Target, a four helix bundle protein from Eubacteriales: MAVYKSRRKDAAAQFVADARELRKATVRIARKFPASYKYVTTGPLLQLASEVYMNALKGNSIYVHKDMSERDYELRHRYLAAATASADALLGEITFCYELVDDGNNFFRNKEEYERTFQTWTTLANNALSRLRGVMDSDKRRWNGYMRDRKAKTP

Starting minibinder, 89 residues: SGKISKKEEKKLAEELENFVEEEKEFLEKLIKNGYSKEEFREVVEASKKDFEDFVKKKAPKSKKLKKLKKELEKALEKKLEKVKKEMDQ

Structure prediction before any mutation:
Amino acid sequence: MAVYKSRRKDAAAQFVADARELRKATVRIARKFPASYKYVTTGPLLQLASEVYMNALKGNSIYVHKDMSERDYELRHRYLAAATASADALLGEITFCYELVDDGNNFFRNKEEYERTFQTWTTLANNALSRLRGVMDSDKRRWNGYMRDRKAKTP
Amino acid sequence: SGKISKKEEKKLAEELENFVEEEKEFLEKLIKNGYSKEEFREVVEASKKDFEDFVKKKAPKSKKLKKLKKELEKALEKKLEKVKKEMDQ
């Protein structure tokens, strides 16, 4: 059924979708920072969010299948590892931004908006990070299986 | 009753001009980090909404600030086109 196939294809690319949502949120939230914060935090935030998404896209372009070369496996792994590293660093930068806000420097409408914004942003970063790590673990299990099968055919 | 002093109006005008300059700088950072033309458009539309909300909240009856808002939105659109052009280089 068409809906079922669409869901399976979307689920296979879910780590790209998570990275995309994280990138969108990062642009939206970083734009709202006051000028004093924008010069310190905006560059790292935008760079890391772009790296997560672009490396996720690059990794996703390399299909995992039983006949894939070791070179292609390692290249895909390198892209996904880079996306994972940038997602982890972005989570650290989000935490740093959260710590910069205090009673005298709170630029959100109120404390509830501040807490909700950072909770949502942190959740998106953790979702992307968790998804990327899960895909890399899955890739490794599939690769190890392929290698065992290849050895079994050539004693 | 929504009427503000000339001094307050001048201060609000300066805040709006500073805000637009910050948004222009943000667009430059987006291009440096490889963001798309669609994302540039999204930022510009969000900025326009923020300008509208600022004027409605702070000085809803100020014709001067409404006129300035429109001028600054036009300047932001001009910046967007410049950034898109540089991206194609």

The site on the target is a helical surface where nonpolar Val27, Ala30 and Leu46 lie among basic Arg23, Arg28, Arg31 and Lys38, bordered by loop residues Pro34, Ala35, Phe107 and Arg109. The binder meets it with its first two helices and the loop between them. All structures and outcomes here are computed predictions, and real binding may differ. Mutations are always in the binder, and the target's residues are marked as such.

The first design changes Glu22 to Asp and Glu23 to Asn in helix 1. Both glutamates pair with target Lys38; Glu22 also touches target Ala35, and Glu23 pairs with target Arg31. Predicted affinity decreases. Asp22 still touches the alanine and Asn23 only grazes the arginine, so the likely cost is salt bridges lost with nothing in exchange. The starting design remains the running best.

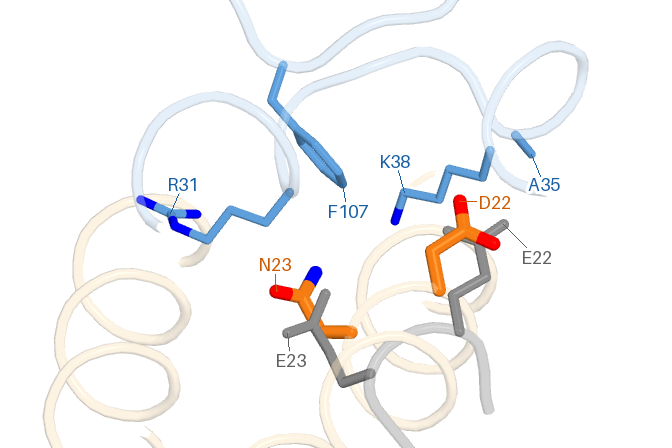
Glu22 to Asp and Glu23 to Asn near target Arg31, Ala35 and Lys38, with old side chains gray, new ones orange and target residues blue. These views use one predicted model apiece and draw its polar contacts as dashes; the text follows the consensus of the predictions, so the two can differ.

Glu23 to Asn returns with Lys29 to Glu, Asn33 to His and Phe40 to Lys. Lys29 rests on target Thr42, Asn33 lies against target Leu46 and Gln47 and hydrogen-bonds to Ser50, and Phe40 has no steady contact. Predicted affinity increases, making this the running best. Glu29 forms a salt bridge with target Lys38, Asn23 hydrogen-bonds to target Arg31, and His33 keeps the packing without the hydrogen bond. Reversing the charge beside a lysine plausibly helps, though no mutation is tested alone.

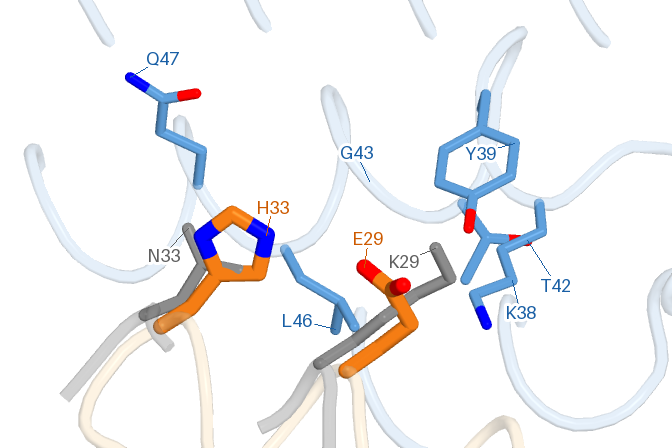
Asn33 to His and Lys29 to Glu, with target Lys38, Thr42, Leu46 and Gln47.

The next design combines Glu25 to Lys, Phe26 to Ile, Tyr35 to His and Glu39 to Ile. Glu25 skims the target, while Phe26 sits among target Val27, Ala30, Arg31, Thr42 and Leu46. Tyr35, in the loop, covers target Arg23, Val27, Leu46 and Ser50, and Glu39 pairs with that arginine. Predicted affinity decreases sharply, and no reliable pose emerges. Smaller side chains at 26 and 35 may leave the nonpolar patch poorly covered.

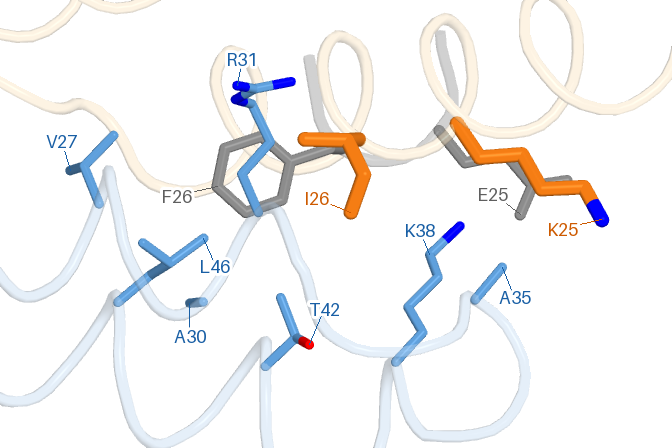
Phe26 to Ile and Glu25 to Lys, overlaid on the earlier pose, with target Val27, Arg31, Lys38 and Leu46.

Another design takes Glu25 to Pro, Phe26 to Tyr, Leu30 to Phe and Asp50 to Gly. Leu30 lies beside Phe26 on target Val27 and Leu46, and Asp50 in helix 2 pairs with target Arg31. The result is a large decrease in predicted affinity, with the binder's placement uncertain. Proline and glycine tend to destabilize helices, and the larger side chains may crowd the patch.

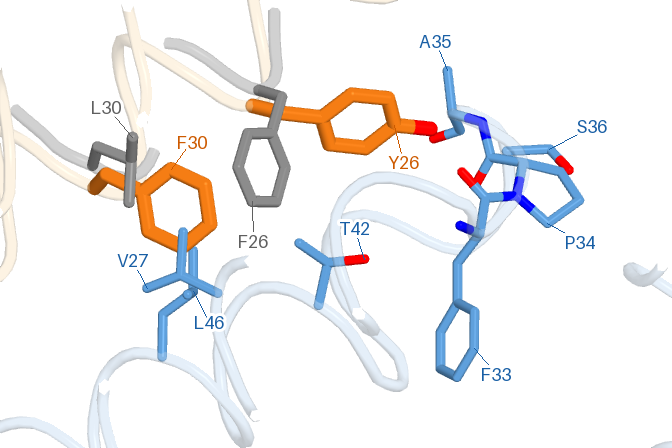
Phe26 to Tyr and Leu30 to Phe, overlaid on the earlier pose, with target Val27, Thr42 and Leu46.

Glu22 to Asp is now joined by Ala46 to Leu and Lys57 to Arg. In the running best, Glu22 touches target Ala35, Ala46 hardly reaches target Arg31, and Lys57 has no steady partner. Predicted affinity increases, and all three are carried forward. Asp22 nestles against target Pro34 and Ala35, hydrogen-bonding to the alanine's backbone. Leu46 lies on target Arg28 and Arg31, and Arg57 meets target Arg109 despite their like charges. Elsewhere, binder Glu25 gains a salt bridge to target Lys38 and Asn23 loses its hydrogen bond. Arginine has a nonpolar stem that leucine can cover, which may explain part of the gain.

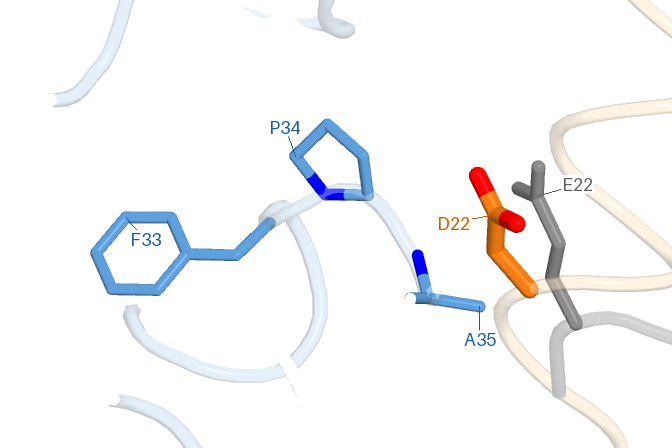
Glu22 to Asp beside target Phe33, Pro34 and Ala35.

Ile31 to Met and Ser36 to Thr alter a helix 1 residue with no steady target contact and a loop residue that brushes target Arg23. Predicted affinity increases, and this design becomes the running best. The contacts at both positions stay the same and do not explain the gain.

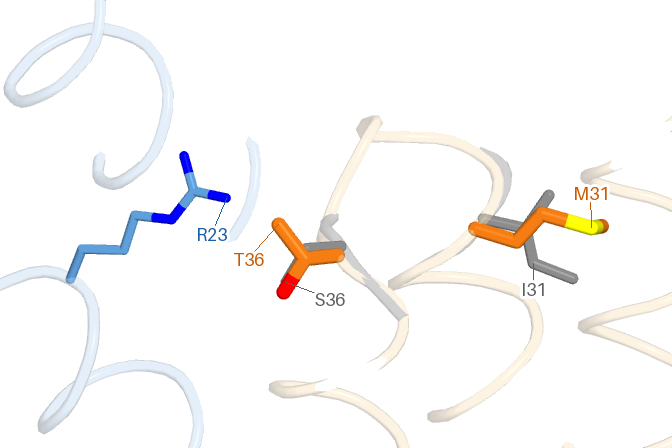
Ser36 to Thr and Ile31 to Met, with target Arg23.

Leu30 to Asn, Glu39 to Trp and Ser47 to Asn replace the leucine on target Val27 and Leu46, the partner of target Arg23, and a serine hydrogen-bonded to target Arg31. Predicted affinity decreases steeply, leaving no dependable pose. A polar amide probably suits the nonpolar patch poorly, and tryptophan cannot form the salt bridge.

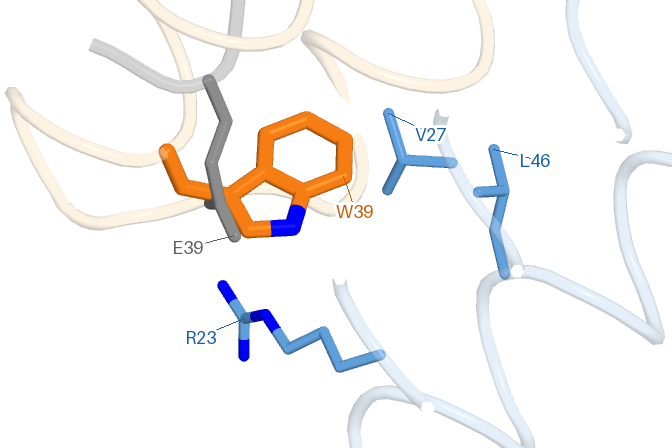
Glu39 to Trp, overlaid on the earlier pose, with target Arg23, Val27 and Leu46.

Tyr35 to Asn comes with Leu46 to Lys. Besides packing, the tyrosine hydrogen-bonds to the backbone of target Leu46 and Ser50; the binder's leucine covers target Arg28 and Arg31. Predicted affinity decreases greatly, and the complex is not confidently placed. Asparagine likely lacks the ring's reach, while lysine would bring positive charge to the arginines.

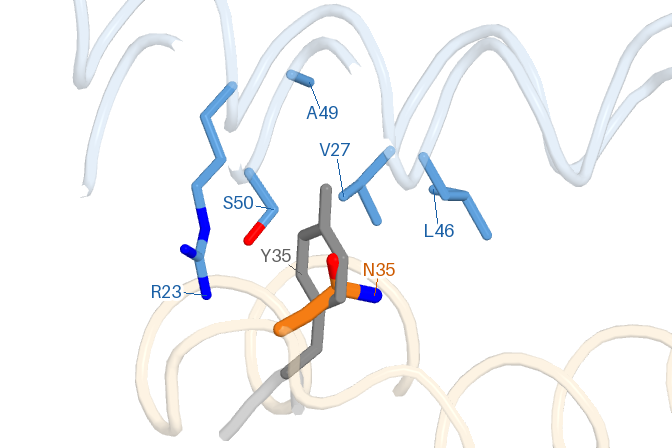
Tyr35 to Asn, overlaid on the earlier pose, with target Arg23, Val27, Leu46 and Ser50.

In helix 1, a design makes Leu16 to Met, Asp22 to Glu, Phe26 to Lys and Glu29 to Ala. Leu16 grazes target Phe107, Asp22 holds the backbone of target Ala35, Phe26 fills the nonpolar patch, and Glu29 pairs with target Lys38. A large decrease in predicted affinity follows, without a trustworthy pose. Burying a lysine near target Arg31 is a plausible cause, as is losing the salt bridge.

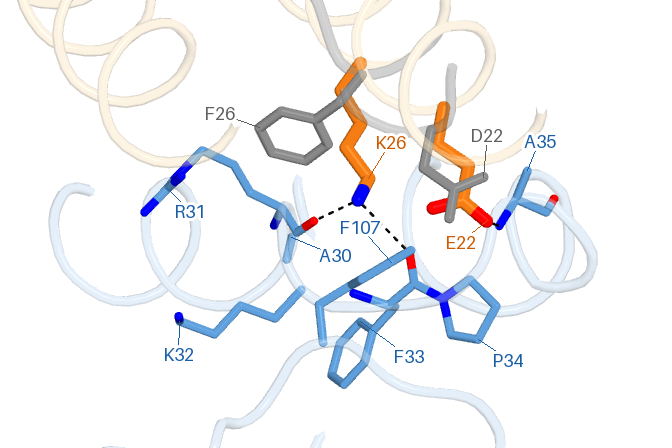
Phe26 to Lys and Asp22 to Glu, with target Ala30, Arg31, Pro34 and Ala35.

Glu25 to Tyr, Ser47 to Tyr and Asp50 to Gln change a glutamate that now barely meets the target and both polar partners of target Arg31. Asp50 also touches target Phe107. Predicted affinity decreases sharply, and the pose is unresolved. The arginine probably prefers a small hydroxyl and a carboxylate to a bulky ring and a neutral amide.

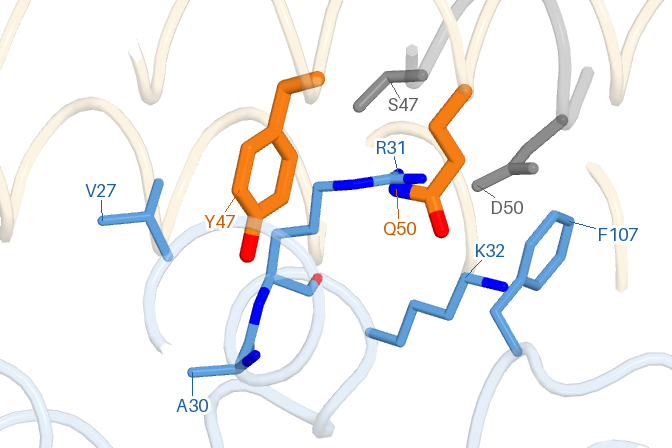
Asp50 to Gln and Ser47 to Tyr, overlaid on the earlier pose, with target Arg31 and Phe107.

Next come Phe19 to Leu, Asp22 to Glu and Leu46 to Phe. Phe19 rests on target Phe107, Asp22 on target Pro34 and Ala35, and Leu46 on target Arg28 and Arg31. Predicted affinity decreases by a wide margin. Leu19 has no steady contact, Glu22 loses the proline and the backbone hydrogen bond, and Phe46 reaches only target Arg28. Salt bridges from binder Glu42 to target Arg28 and binder Asp53 to target Arg109 also disappear, suggesting that the altered shapes disturb the wider fit.

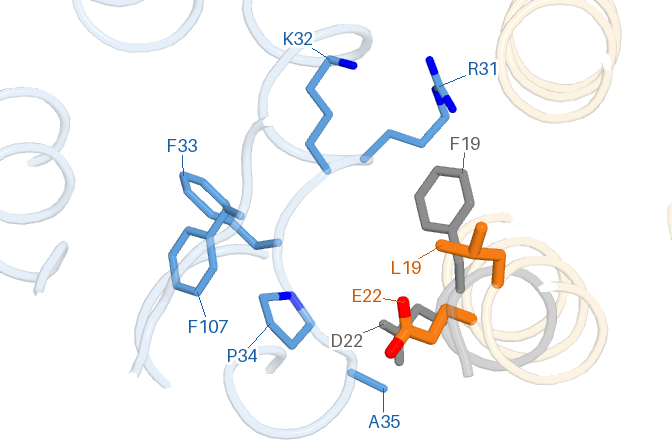
Asp22 to Glu and Phe19 to Leu, with target Pro34, Ala35 and Phe107.

Asn23 to Gln, His33 to Tyr, Glu39 to Val and Asp50 to Tyr are made together. Asn23 skims target Arg31, His33 lies on target Leu46 and Gln47, and the acids pair with target Arg23 and Arg31. Predicted affinity decreases heavily, with no settled pose. Leaving these arginines without their acidic partners is a likely contributor.

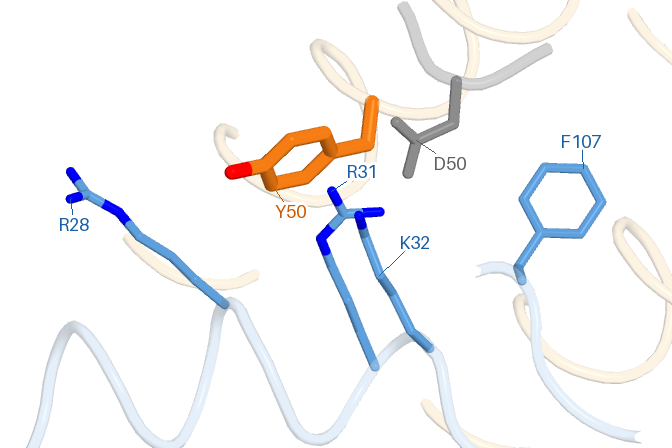
Asp50 to Tyr, overlaid on the earlier pose, with target Arg28, Arg31 and Phe107.

Lys32 to Arg and Arg57 to His change basic residues that sit near like charges, target Lys38 and Arg109 respectively. Predicted affinity decreases. Arg32 remains near the lysine, His57 loses steady contact, and binder Asp53 no longer pairs with target Arg109. The packing of Arg57 may be worth more than its repulsion costs.

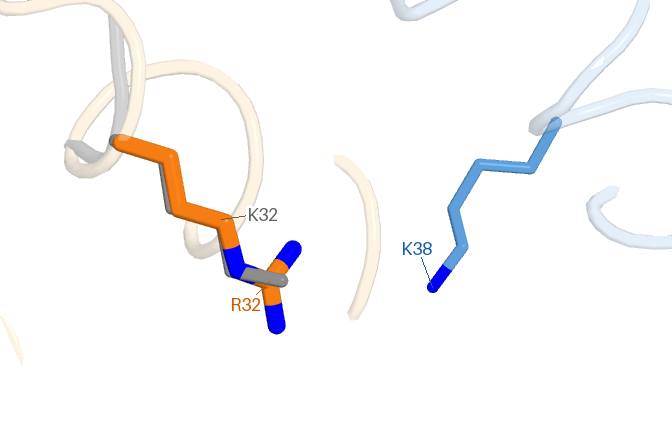
Lys32 to Arg beside target Lys38.

Phe19 to Tyr and Asn23 to Trp enlarge the residue on target Phe107 and the one grazing target Arg31. Predicted affinity decreases. Tyr19 packs against target Asn106 and Phe107 and hydrogen-bonds to their backbone, while Trp23 touches target Arg31 and Phe107 and bonds to the arginine's backbone. These added contacts do not account for the result.

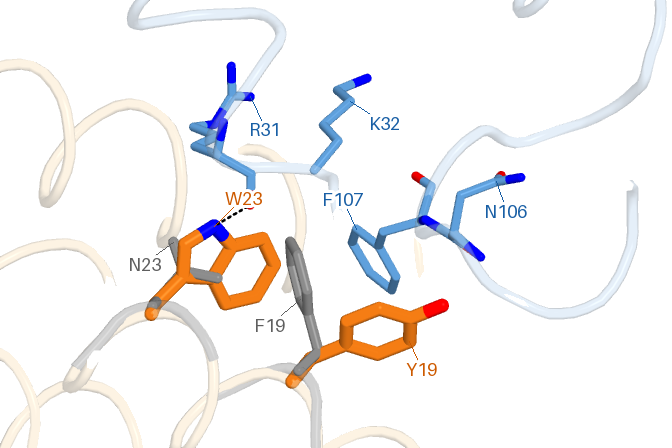
Phe19 to Tyr and Asn23 to Trp, with target Arg31, Asn106 and Phe107.

A further design has Glu25 to Leu, Leu30 to Phe, Tyr35 to His and Glu39 to Tyr. Glu25 is peripheral, Leu30 and Tyr35 share target Val27 and Leu46, and Glu39 pairs with target Arg23. Predicted affinity decreases greatly, and no convincing pose is found. Phe30 and His35 each appeared in an earlier large loss, suggesting that the patch is sensitive to shape, though neither is isolated.

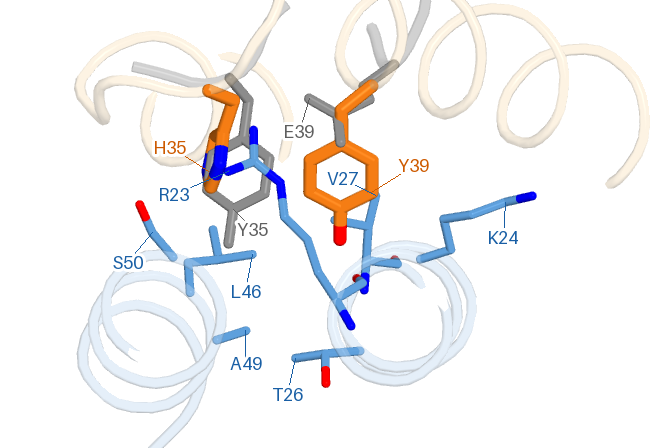
Tyr35 to His and Glu39 to Tyr, overlaid on the earlier pose, with target Arg23, Val27 and Leu46.

Phe26 to His, Lys32 to Tyr and Val43 to Met replace the ring in the nonpolar patch, the lysine near target Lys38 and a valine against target Arg31. There is a steep decrease in predicted affinity, and the pose is uncertain. Histidine is aromatic, but may be too small and polar to stand in for phenylalanine here.

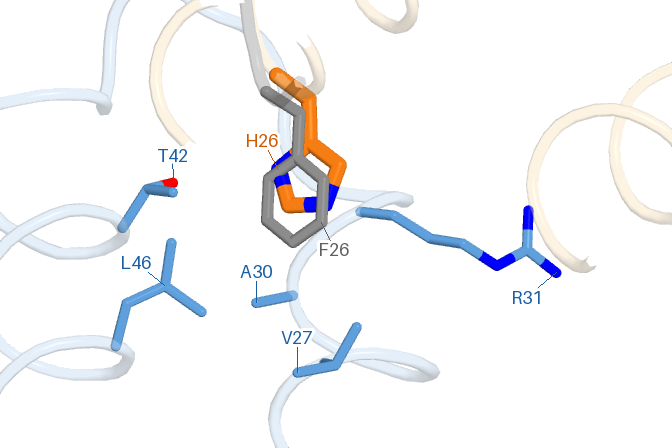
Phe26 to His, overlaid on the earlier pose, with target Val27, Ala30, Arg31, Thr42 and Leu46.

Phe19 to Tyr, Asp22 to Leu, His33 to Leu and Asp50 to Glu alter the contacts with target Phe107, Ala35, Gln47 and Arg31, respectively. Predicted affinity decreases sharply, with no reliable placement. The leucine at 22 cannot make aspartate's hydrogen bond, and glutamate at 50 keeps the charge but may overreach.

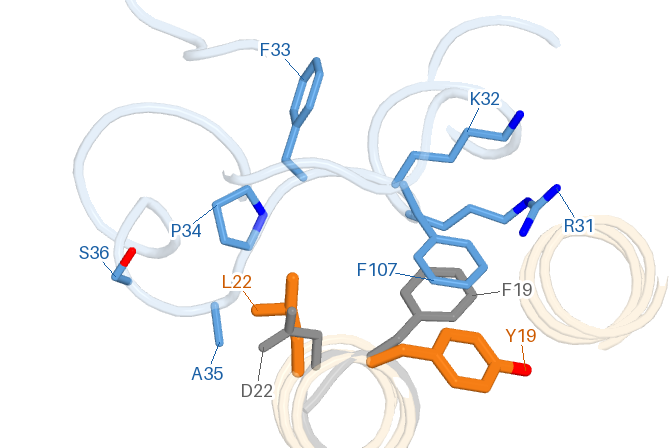
Asp22 to Leu and Phe19 to Tyr, overlaid on the earlier pose, with target Pro34, Ala35 and Phe107.

The best design overall is the one that adds Met31 and Thr36, having inherited Asp22, Asn23, Glu29, His33, Lys40, Leu46 and Arg57. Its modelled interface is confident, and its predicted affinity is far above that of the start.

Final sequence: SGKISKKEEKKLAEELENFVEDNKEFLEELMKHGYTKEEKREVVELSKKDFEDFVKRKAPKSKKLKKLKKELEKALEKKLEKVKKEMDQ

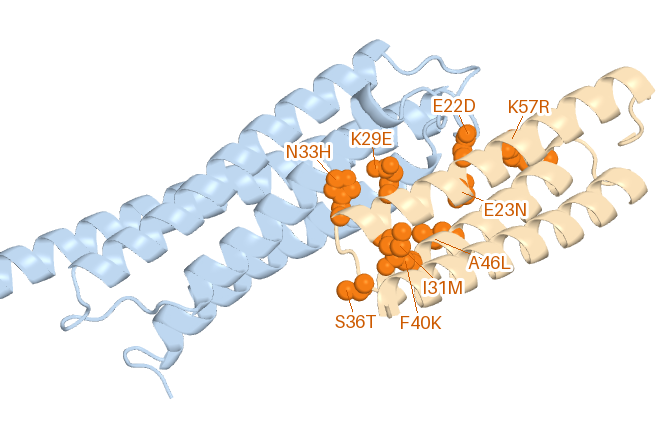
The final complex, with the target pale blue, the binder pale orange and side chains that differ from the start as orange spheres.

Against this target, the predictions favor a nonpolar center of binder Phe26, Leu30 and Tyr35 over target Val27 and Leu46. Around it they favor acids facing the target's basic residues: Glu29 at Lys38, Glu39 at Arg23, Glu42 at Arg28, Asp50 at Arg31 and Asp53 at Arg109. Binder Val43 and Leu46 supply aliphatic cover for target Arg31, and Ser47 a small hydrogen-bonding partner. At the edges, the favored binder residues are a short Asp22 at the backbone of target Ala35, Phe19 on target Phe107 and Arg57 against target Arg109.

The predictions disfavor resizing the central side chains or making them polar, replacing the acids at 39 and 50, and adding bulky rings around target Arg31. Because every design carries several mutations, these preferences are inferred from combinations.